Client: The site on my target, an SMI1/KNR4 family protein from Bacillaceae, features a helical tryptophan among leucines and isoleucines. What should a minibinder offer it?

Target sequence: MIHNGQRDEYIAVIENYTLLSLEEILYTWQTLKELLDGGEFEDFSEIEPIGPVKKEFWWNPRWISIATNGGGDDICIDLDPDEGGKIGKIITFWHDWEQREVIADSLEEWITATISHTDH

Starting binder sequence: QNSLLKFLLKFLQIFGSGDSDDTAQEFKKMAKNISKEMPDDDDDDDEESEENIEEMMEPFEILFDVLKGEMEKLEELYEKVLANQ

Backbone model:
């Protein structure tokens, strides 16, 4: 069930996101860093991770956004995993919600899953 | 689709052919160009931007190292996508 239902849900998530160019990846990181430095995340509590994502960051400068929905919700590469996590794994980031979920163990795995579904 | 191919191709161009020093220089050049796309006004005096760019470079250097370890798989993936076009 989860694999079948999650495949459809996974496709919808990818179809709602635009992959960022390298320039857009840089711009997005700079924007989030400015928000962090401006204290915009101080009022948020700990995140609620699904998988080994460090809890003490609402946004961590070592999460690199590679796709976005245009509203501040991103797909990120996690370069600072919590204990047991793979460096380079793929996580969700929501600008107004505390869930952070590991959705693939590497960029290659995430893109492979996306390709398998977008060709149909 | 086309966006995925563009992403993979751009990614492979940056990470697939150079060593890490060349990649870091290309990355730094891009960051400076993004800064300059603001409406031009004053002098070309933005030396504080260089330090902000270097602060940005640390996480992206980690990214570059991680992605270099994945390059062979990403190249195979690109060829599969291309063959299905």

Consultant: All structures and binding outcomes here are computed, not measured. The binder has three helices. The first lies against the target's Leu19 and Ile111, the second against Leu22 and Leu26, and the third runs from that tryptophan, Trp29, to Ile115. Each design is compared with the working design, the best so far.

Client: Changes always name binder residues. What about Phe27Leu with Met30Leu? Both old side chains rest on the target's Leu22 and Leu26, and Met30 also on Glu23.

Consultant: The predicted effect is neutral, so the starting binder stays. Leu30 keeps methionine's partners, while Leu27 reaches only Leu22. Smaller hydrophobic side chains apparently suffice here.

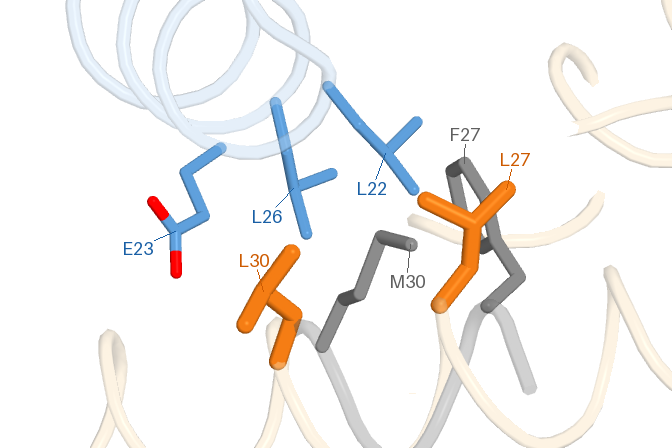
Phe27Leu and Met30Leu beside the target's Leu22, Glu23 and Leu26, with old side chains gray, new ones orange and target residues blue. These views use one predicted model apiece and draw its polar contacts as dashes; the text goes by what most predictions agree on, which may be fewer bonds.

Client: And Gln1Ser with Glu72Asp? Gln1 grazes the target's Thr118, and Glu72 has no stable partner.

Consultant: This pair has a positive predicted effect and becomes the working design. Neither new residue holds a target contact. The binder's Met38 now meets the target's Tyr27, but the contacts do not really explain the gain.

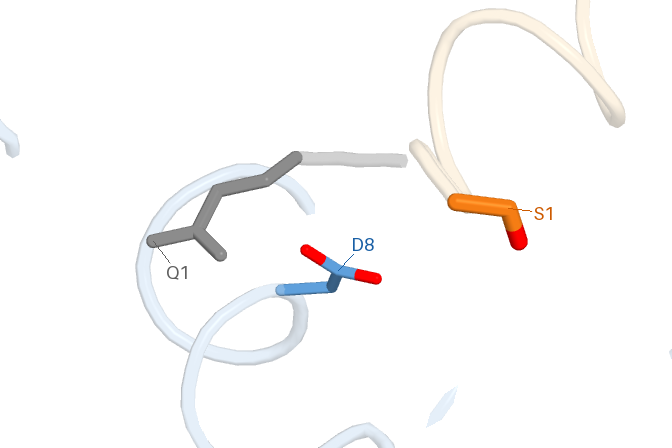
Gln1Ser with the target's Asp8, the old binder laid onto the new pose.

Client: Phe7 sits against the target's Leu19, Leu107 and Ile111, and Leu63 against Ile77 and Leu79. What do Phe7Asn and Leu63Gln do?

Consultant: Their predicted effect is strongly negative, and the binder cannot be placed with confidence. Polar amides probably pay to shed water against these hydrophobic patches without finding hydrogen bonds in return. Either change, or both, could be responsible.

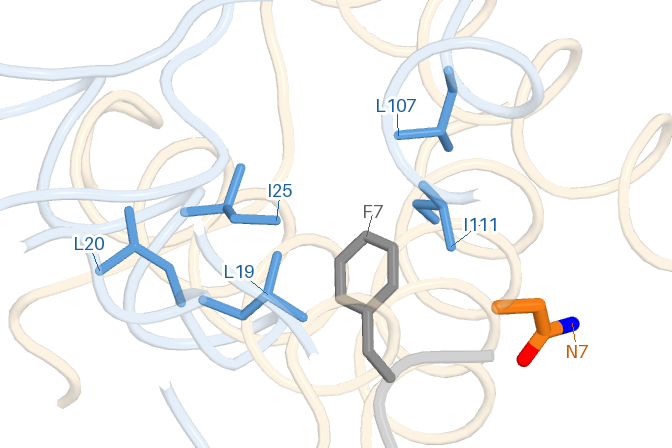
Phe7Asn among the target's Leu19, Leu20, Ile25, Leu107 and Ile111, the variant laid onto the earlier design's pose.

Client: How about Ser1Tyr and Leu77His? Ser1 is free of the target, while Leu77 touches its Glu108, Ile111 and Ile115.

Consultant: Here the predicted effect is negative. Tyr1 finds no partner, and His77 trades leucine's contacts for Thr112. A polar ring may suit the isoleucines poorly, though the change is not isolated.

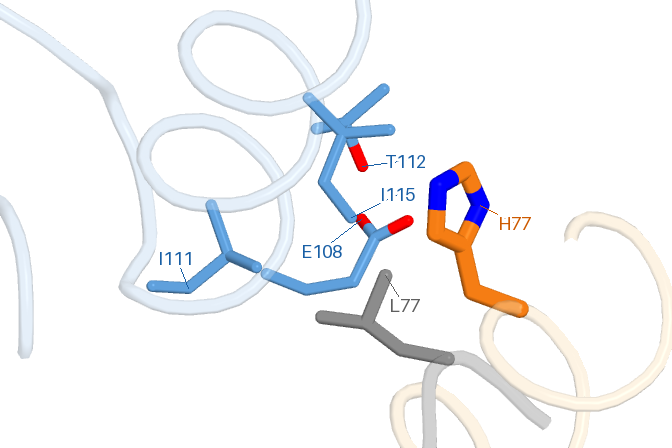
Leu77His near the target's Glu108, Ile111, Thr112 and Ile115.

Client: Consider Pro39Gly with Glu70Gln. Pro39 is in a loop with no lasting target contact, and Glu70 brushes the target's Ser106, Leu107 and Glu108.

Consultant: The predicted effect is negligible. Gly39 stays clear, and Gln70 still brushes Ser106 and Leu107, suggesting that the charge at 70 matters little.

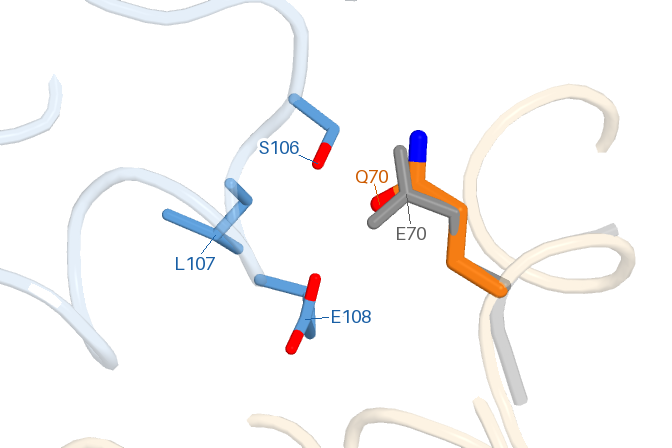
Glu70Gln beside the target's Ser106, Leu107 and Glu108.

Client: What of Lys10Arg, Met30Leu and Leu77Ile? Lys10 has no steady partner, Met30 lies on the target's Leu22 and Leu26, and Leu77 on Glu108, Ile111 and Ile115.

Consultant: Together they have a neutral predicted effect. Arg10 skims Leu22, Leu30 meets Glu23 and Leu26, and Ile77 keeps Glu108 and Ile111. Both hydrophobic swaps preserve their chemistry, which may be why they are tolerated.

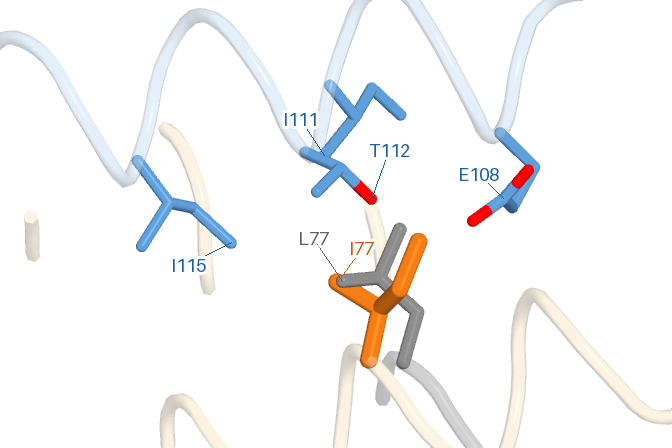
Leu77Ile with the target's Glu108, Ile111, Thr112 and Ile115.

Client: Suppose Leu77Ile comes with Pro39Ala, starting from the same leucine contacts and unengaged proline.

Consultant: The predicted effect is again neutral. Ala39 makes no stable contact, and Ile77 touches the target's Glu108 and Ile111. The loop seems not to need proline's rigidity.

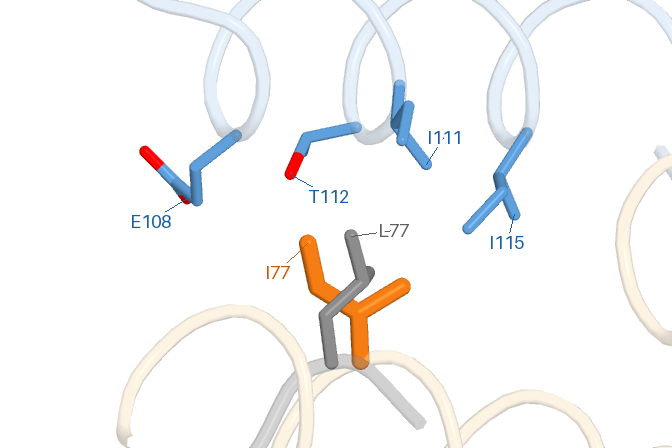
Leu77Ile facing the target's Glu108, Ile111, Thr112 and Ile115.

Client: And Leu77Ile with Ser20Met and Ala31Val, both in the second helix? Leu77 starts as before, Ser20 has no partner, and Ala31 just reaches the target's Leu26 and Gln30.

Consultant: The predicted effect is positive, and all three enter the working design. Val31 settles on Leu26, Ile77 keeps only Ile111, and Met20 stays off the target. The binder's Phe7 gains Ile14 and Trp110 and its Phe11 gains Leu19, though some contacts around the second helix's end disappear. Since designs with Leu77Ile were neutral before, the other changes probably matter, perhaps through valine filling space that alanine leaves.

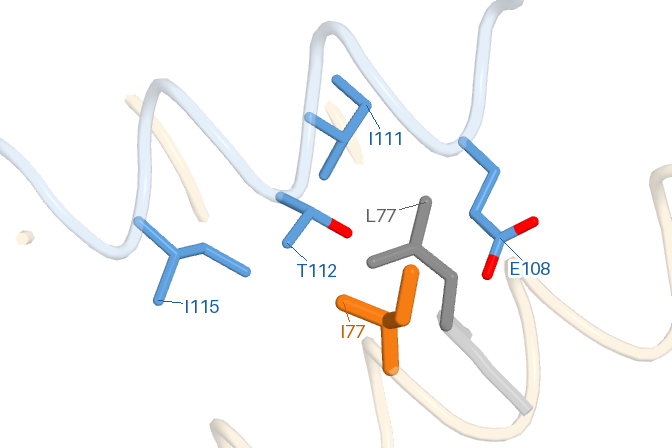
Leu77Ile alongside the target's Glu108, Ile111, Thr112 and Ile115.

Client: What happens with Phe64Arg and Val66Ile? Phe64 lightly touches the target's Leu22, and Val66 is at the fringe of Leu79, Ile87 and Gly88.

Consultant: They have a large negative predicted effect. Ile66 packs against Ile87, Arg64 finds no partner, and the binder's Phe7 and Phe11 lose the contacts they just gained. Phe64 may support the binder's own core, where a charge would be disruptive, but that is an inference.

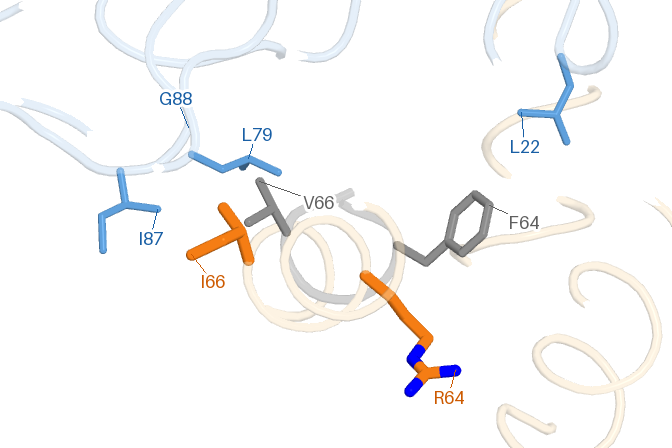
Phe64Arg and Val66Ile near the target's Leu22, Leu79, Ile87 and Gly88.

Client: Take Leu4Ile, Val31Ile and Glu55Asp. Leu4 touches the target's Ile115, Val31 touches Leu26, and Glu55 forms a salt bridge with Lys33.

Consultant: On balance the predicted effect is neutral. Ile4 adds Ile111 and Thr114, Ile31 stays on Leu26, and the shorter Asp55 loses the bridge. Either that bridge is worth little or the added packing offsets its loss.

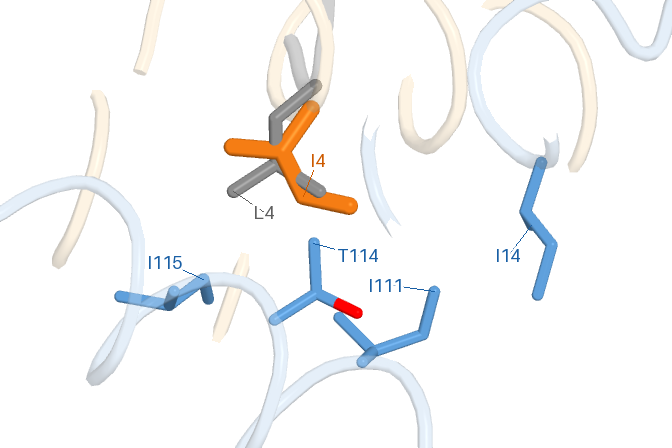
Leu4Ile beside the target's Ile14, Ile111, Thr114 and Ile115.

Client: How do Glu26Arg and Leu74Ala fare? Glu26 has no regular contact, and Leu74 leans on the target's Leu107 and Glu108.

Consultant: For this pair the predicted effect is negative. Arg26 only grazes Leu22, and Ala74 no longer reaches the target. The binder also loses Glu70's hydrogen bond to the Leu107 backbone and Glu55's salt bridge. A gap left by the small alanine is a plausible cause.

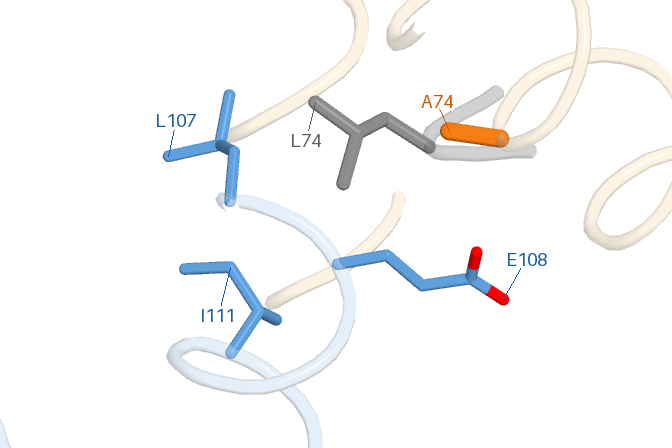
Leu74Ala opposite the target's Leu107, Glu108 and Ile111.

Client: Ile34 rests on the target's Leu26, and Phe60 on Leu26, Trp29 and Ile64. What about Ile34Gly with Phe60Met?

Consultant: The predicted effect is sharply negative. Gly34 merely skims Gln30, and Met60 touches Ile25 and Ile64 but misses Trp29, as the binder's Pro59 now does too. Losing the aromatic ring probably loosens this patch, and glycine may also destabilize the second helix.

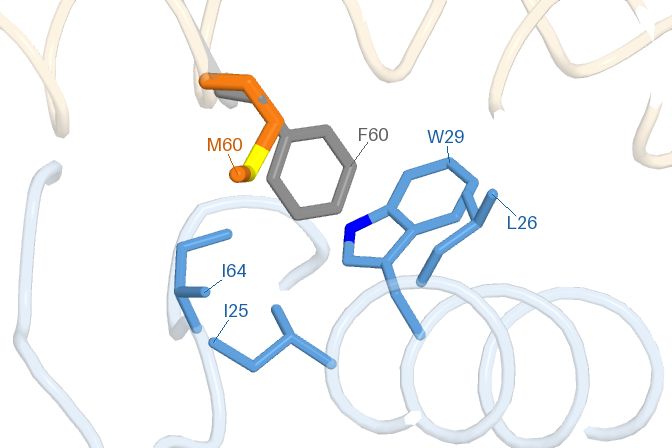
Phe60Met among the target's Ile25, Leu26, Trp29 and Ile64.

Client: And Ser3Ala with Leu8Phe? Ser3 brushes the target's Ile14 and Glu15, while Leu8 sits on Ile111.

Consultant: That design has a negative predicted effect. Both positions keep their partners, but the binder's Phe7 loses Ile111 and meets Ala67 instead. The bulkier ring at 8 may push its neighbor aside.

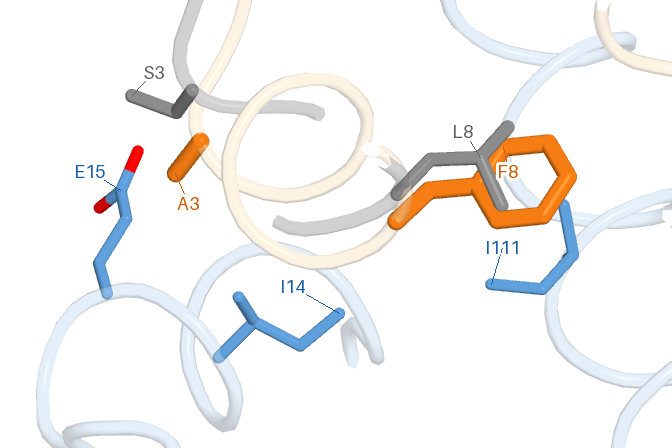
Ser3Ala and Leu8Phe with the target's Ile14, Glu15 and Ile111.

Client: What about Phe60Leu with Glu70Gln? Phe60 covers the target's Leu26, Trp29 and Ile64. Glu70 now touches Leu107 and hydrogen-bonds to its backbone and that of Glu108.

Consultant: A strongly negative effect is predicted. Leu60 holds no stable contact, the binder's Pro59 leaves Trp29, and Gln70 only brushes its site. Glu70Gln was tolerated earlier, so suspicion falls on position 60, where neither leucine nor methionine reproduces the flat ring's fit against tryptophan.

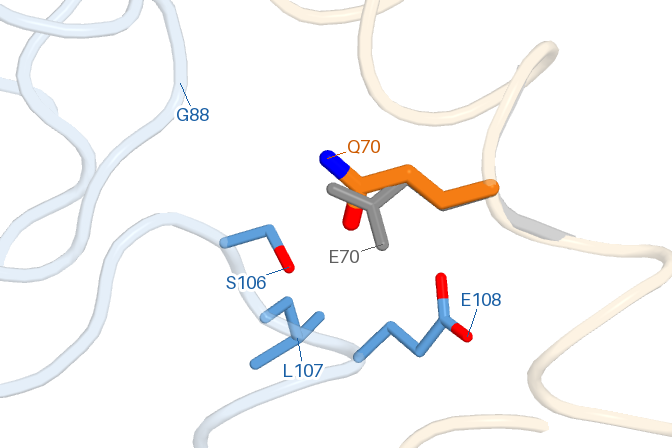
Glu70Gln near the target's Gly88, Ser106, Leu107 and Glu108.

Client: Consider Thr23Ser, Glu58His and Val81Ser. Thr23 touches the target's Leu22, Glu58 forms a salt bridge with Arg62, and Val81 lies on Ile115.

Consultant: The predicted effect is negative by a wide margin. Ser23 loses its contact, while His58 and Ser81 hardly reach their old partners. A charge pair and nonpolar packing go at once, so the cost cannot be assigned to one change.

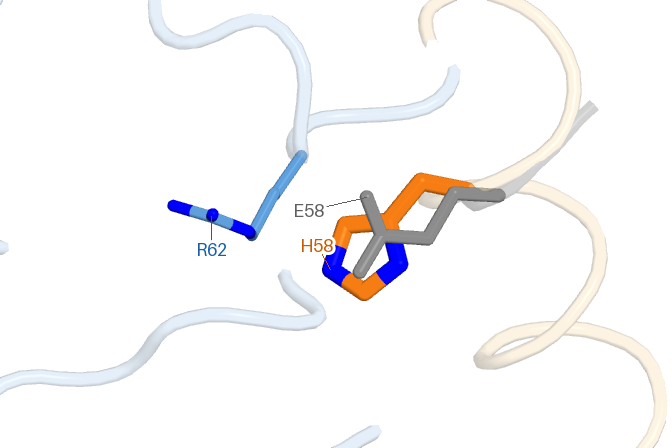
Glu58His beside the target's Arg62.

Client: Leu4 and Val81 both touch the target's Ile115. What if they trade identities, as Leu4Val and Val81Leu?

Consultant: The exchange has a positive predicted effect and joins the working design. Both stay on Ile115, and Val4 adds Thr114, although the binder's Pro59 loses Arg62. Redistributing bulk may improve the fit around Ile115, but neither change earns the credit alone.

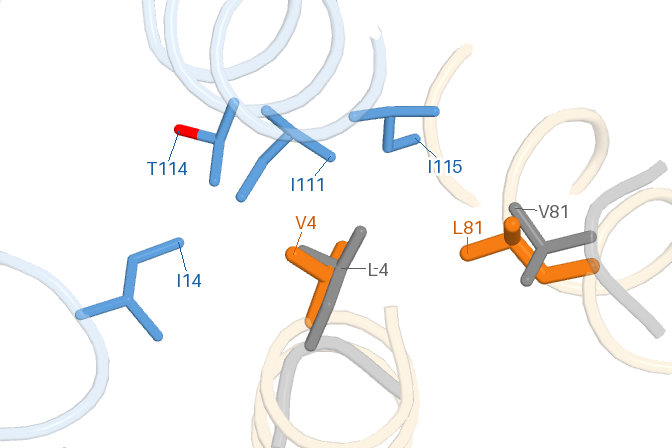
Leu4Val and Val81Leu with the target's Ile14, Ile111, Thr114 and Ile115.

Client: How about Ser3Ile, Leu5Ile and Met30Leu? Ser3 skims the target's Ile14 and Glu15, Leu5 has no partner, and Met30 touches Leu22 and Glu23.

Consultant: Their predicted effect is neutral. Ile3 packs against Glu15, Ile5 stays clear, and Leu30 keeps both partners. Added bulk against a charged residue seems to buy little.

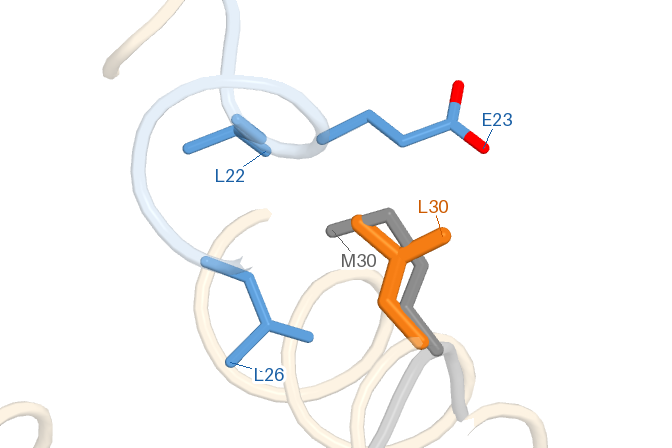
Met30Leu beside the target's Leu22, Glu23 and Leu26.

Client: And Phe27Met with Glu70Gln? Phe27 rests on the target's Leu22 and Leu26, and Glu70 touches Leu107 and bonds to the backbone there and at Glu108.

Consultant: No appreciable effect is predicted. Met27 keeps both leucines, and Gln70 keeps the hydrogen bonds while packing less on Leu107. An amide can accept backbone hydrogen bonds too, which probably explains the tolerance.

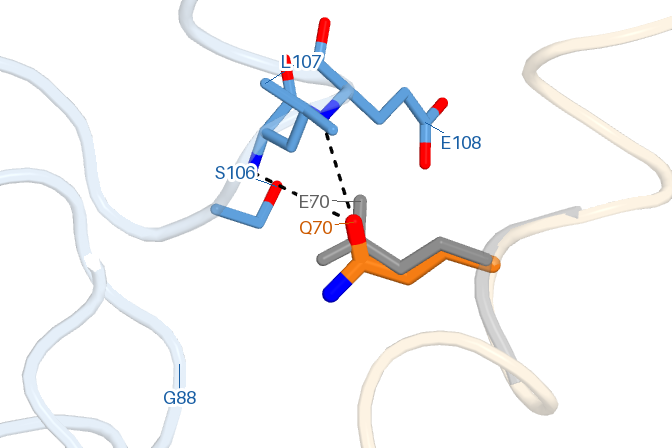
Glu70Gln facing the target's Gly88, Ser106, Leu107 and Glu108.

Client: Which design comes out best?

Consultant: The one carrying Gln1Ser, Leu4Val, Ser20Met, Ala31Val, Glu72Asp, Leu77Ile and Val81Leu. Its predicted binding is far better than the start's, with a confidently modelled interface.

Final sequence: SNSVLKFLLKFLQIFGSGDMDDTAQEFKKMVKNISKEMPDDDDDDDEESEENIEEMMEPFEILFDVLKGEMDKLEEIYEKLLANQ

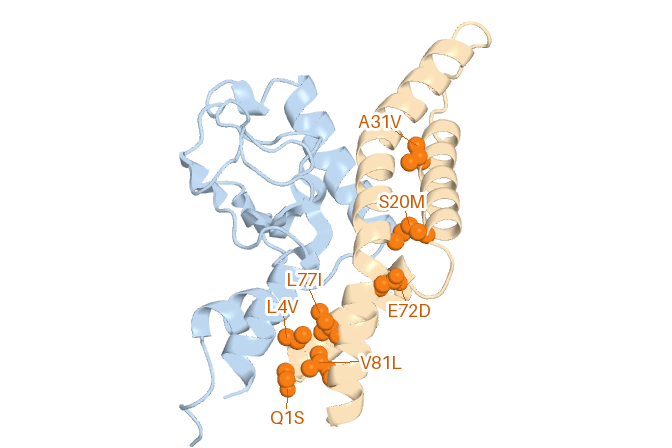
The whole final complex, with the target pale blue, the binder pale orange and side chains that differ from the start as orange spheres.

Client: So what does this target want from a binder?

Consultant: The predictions favor broad, closely fitted hydrophobic packing, though changes came in groups and individual roles are inferred. They favor phenylalanine at binder position 60 against the target's Trp29, and at 7 against Leu19, Trp110 and Ile111. Leucines at 63 and 74 cover the target's Ile77 and Leu107 respectively. Val4 and Leu81 suit its Ile115, and Ile77 suits its Ile111.

Along the target's Leu22 and Leu26, binder positions 27, 30 and 31 accept several hydrophobic side chains, with Ile34 worth keeping. For polar contacts, the predictions favor Glu58 opposite the target's Arg62, and glutamate or glutamine at 70 for the backbone of Leu107 and Glu108.

They disfavor designs with polar or charged residues at binder positions 7, 63, 64, 77 or 81, very small ones at 34 or 74, a bulky ring at 8, or methionine or leucine in place of Phe60.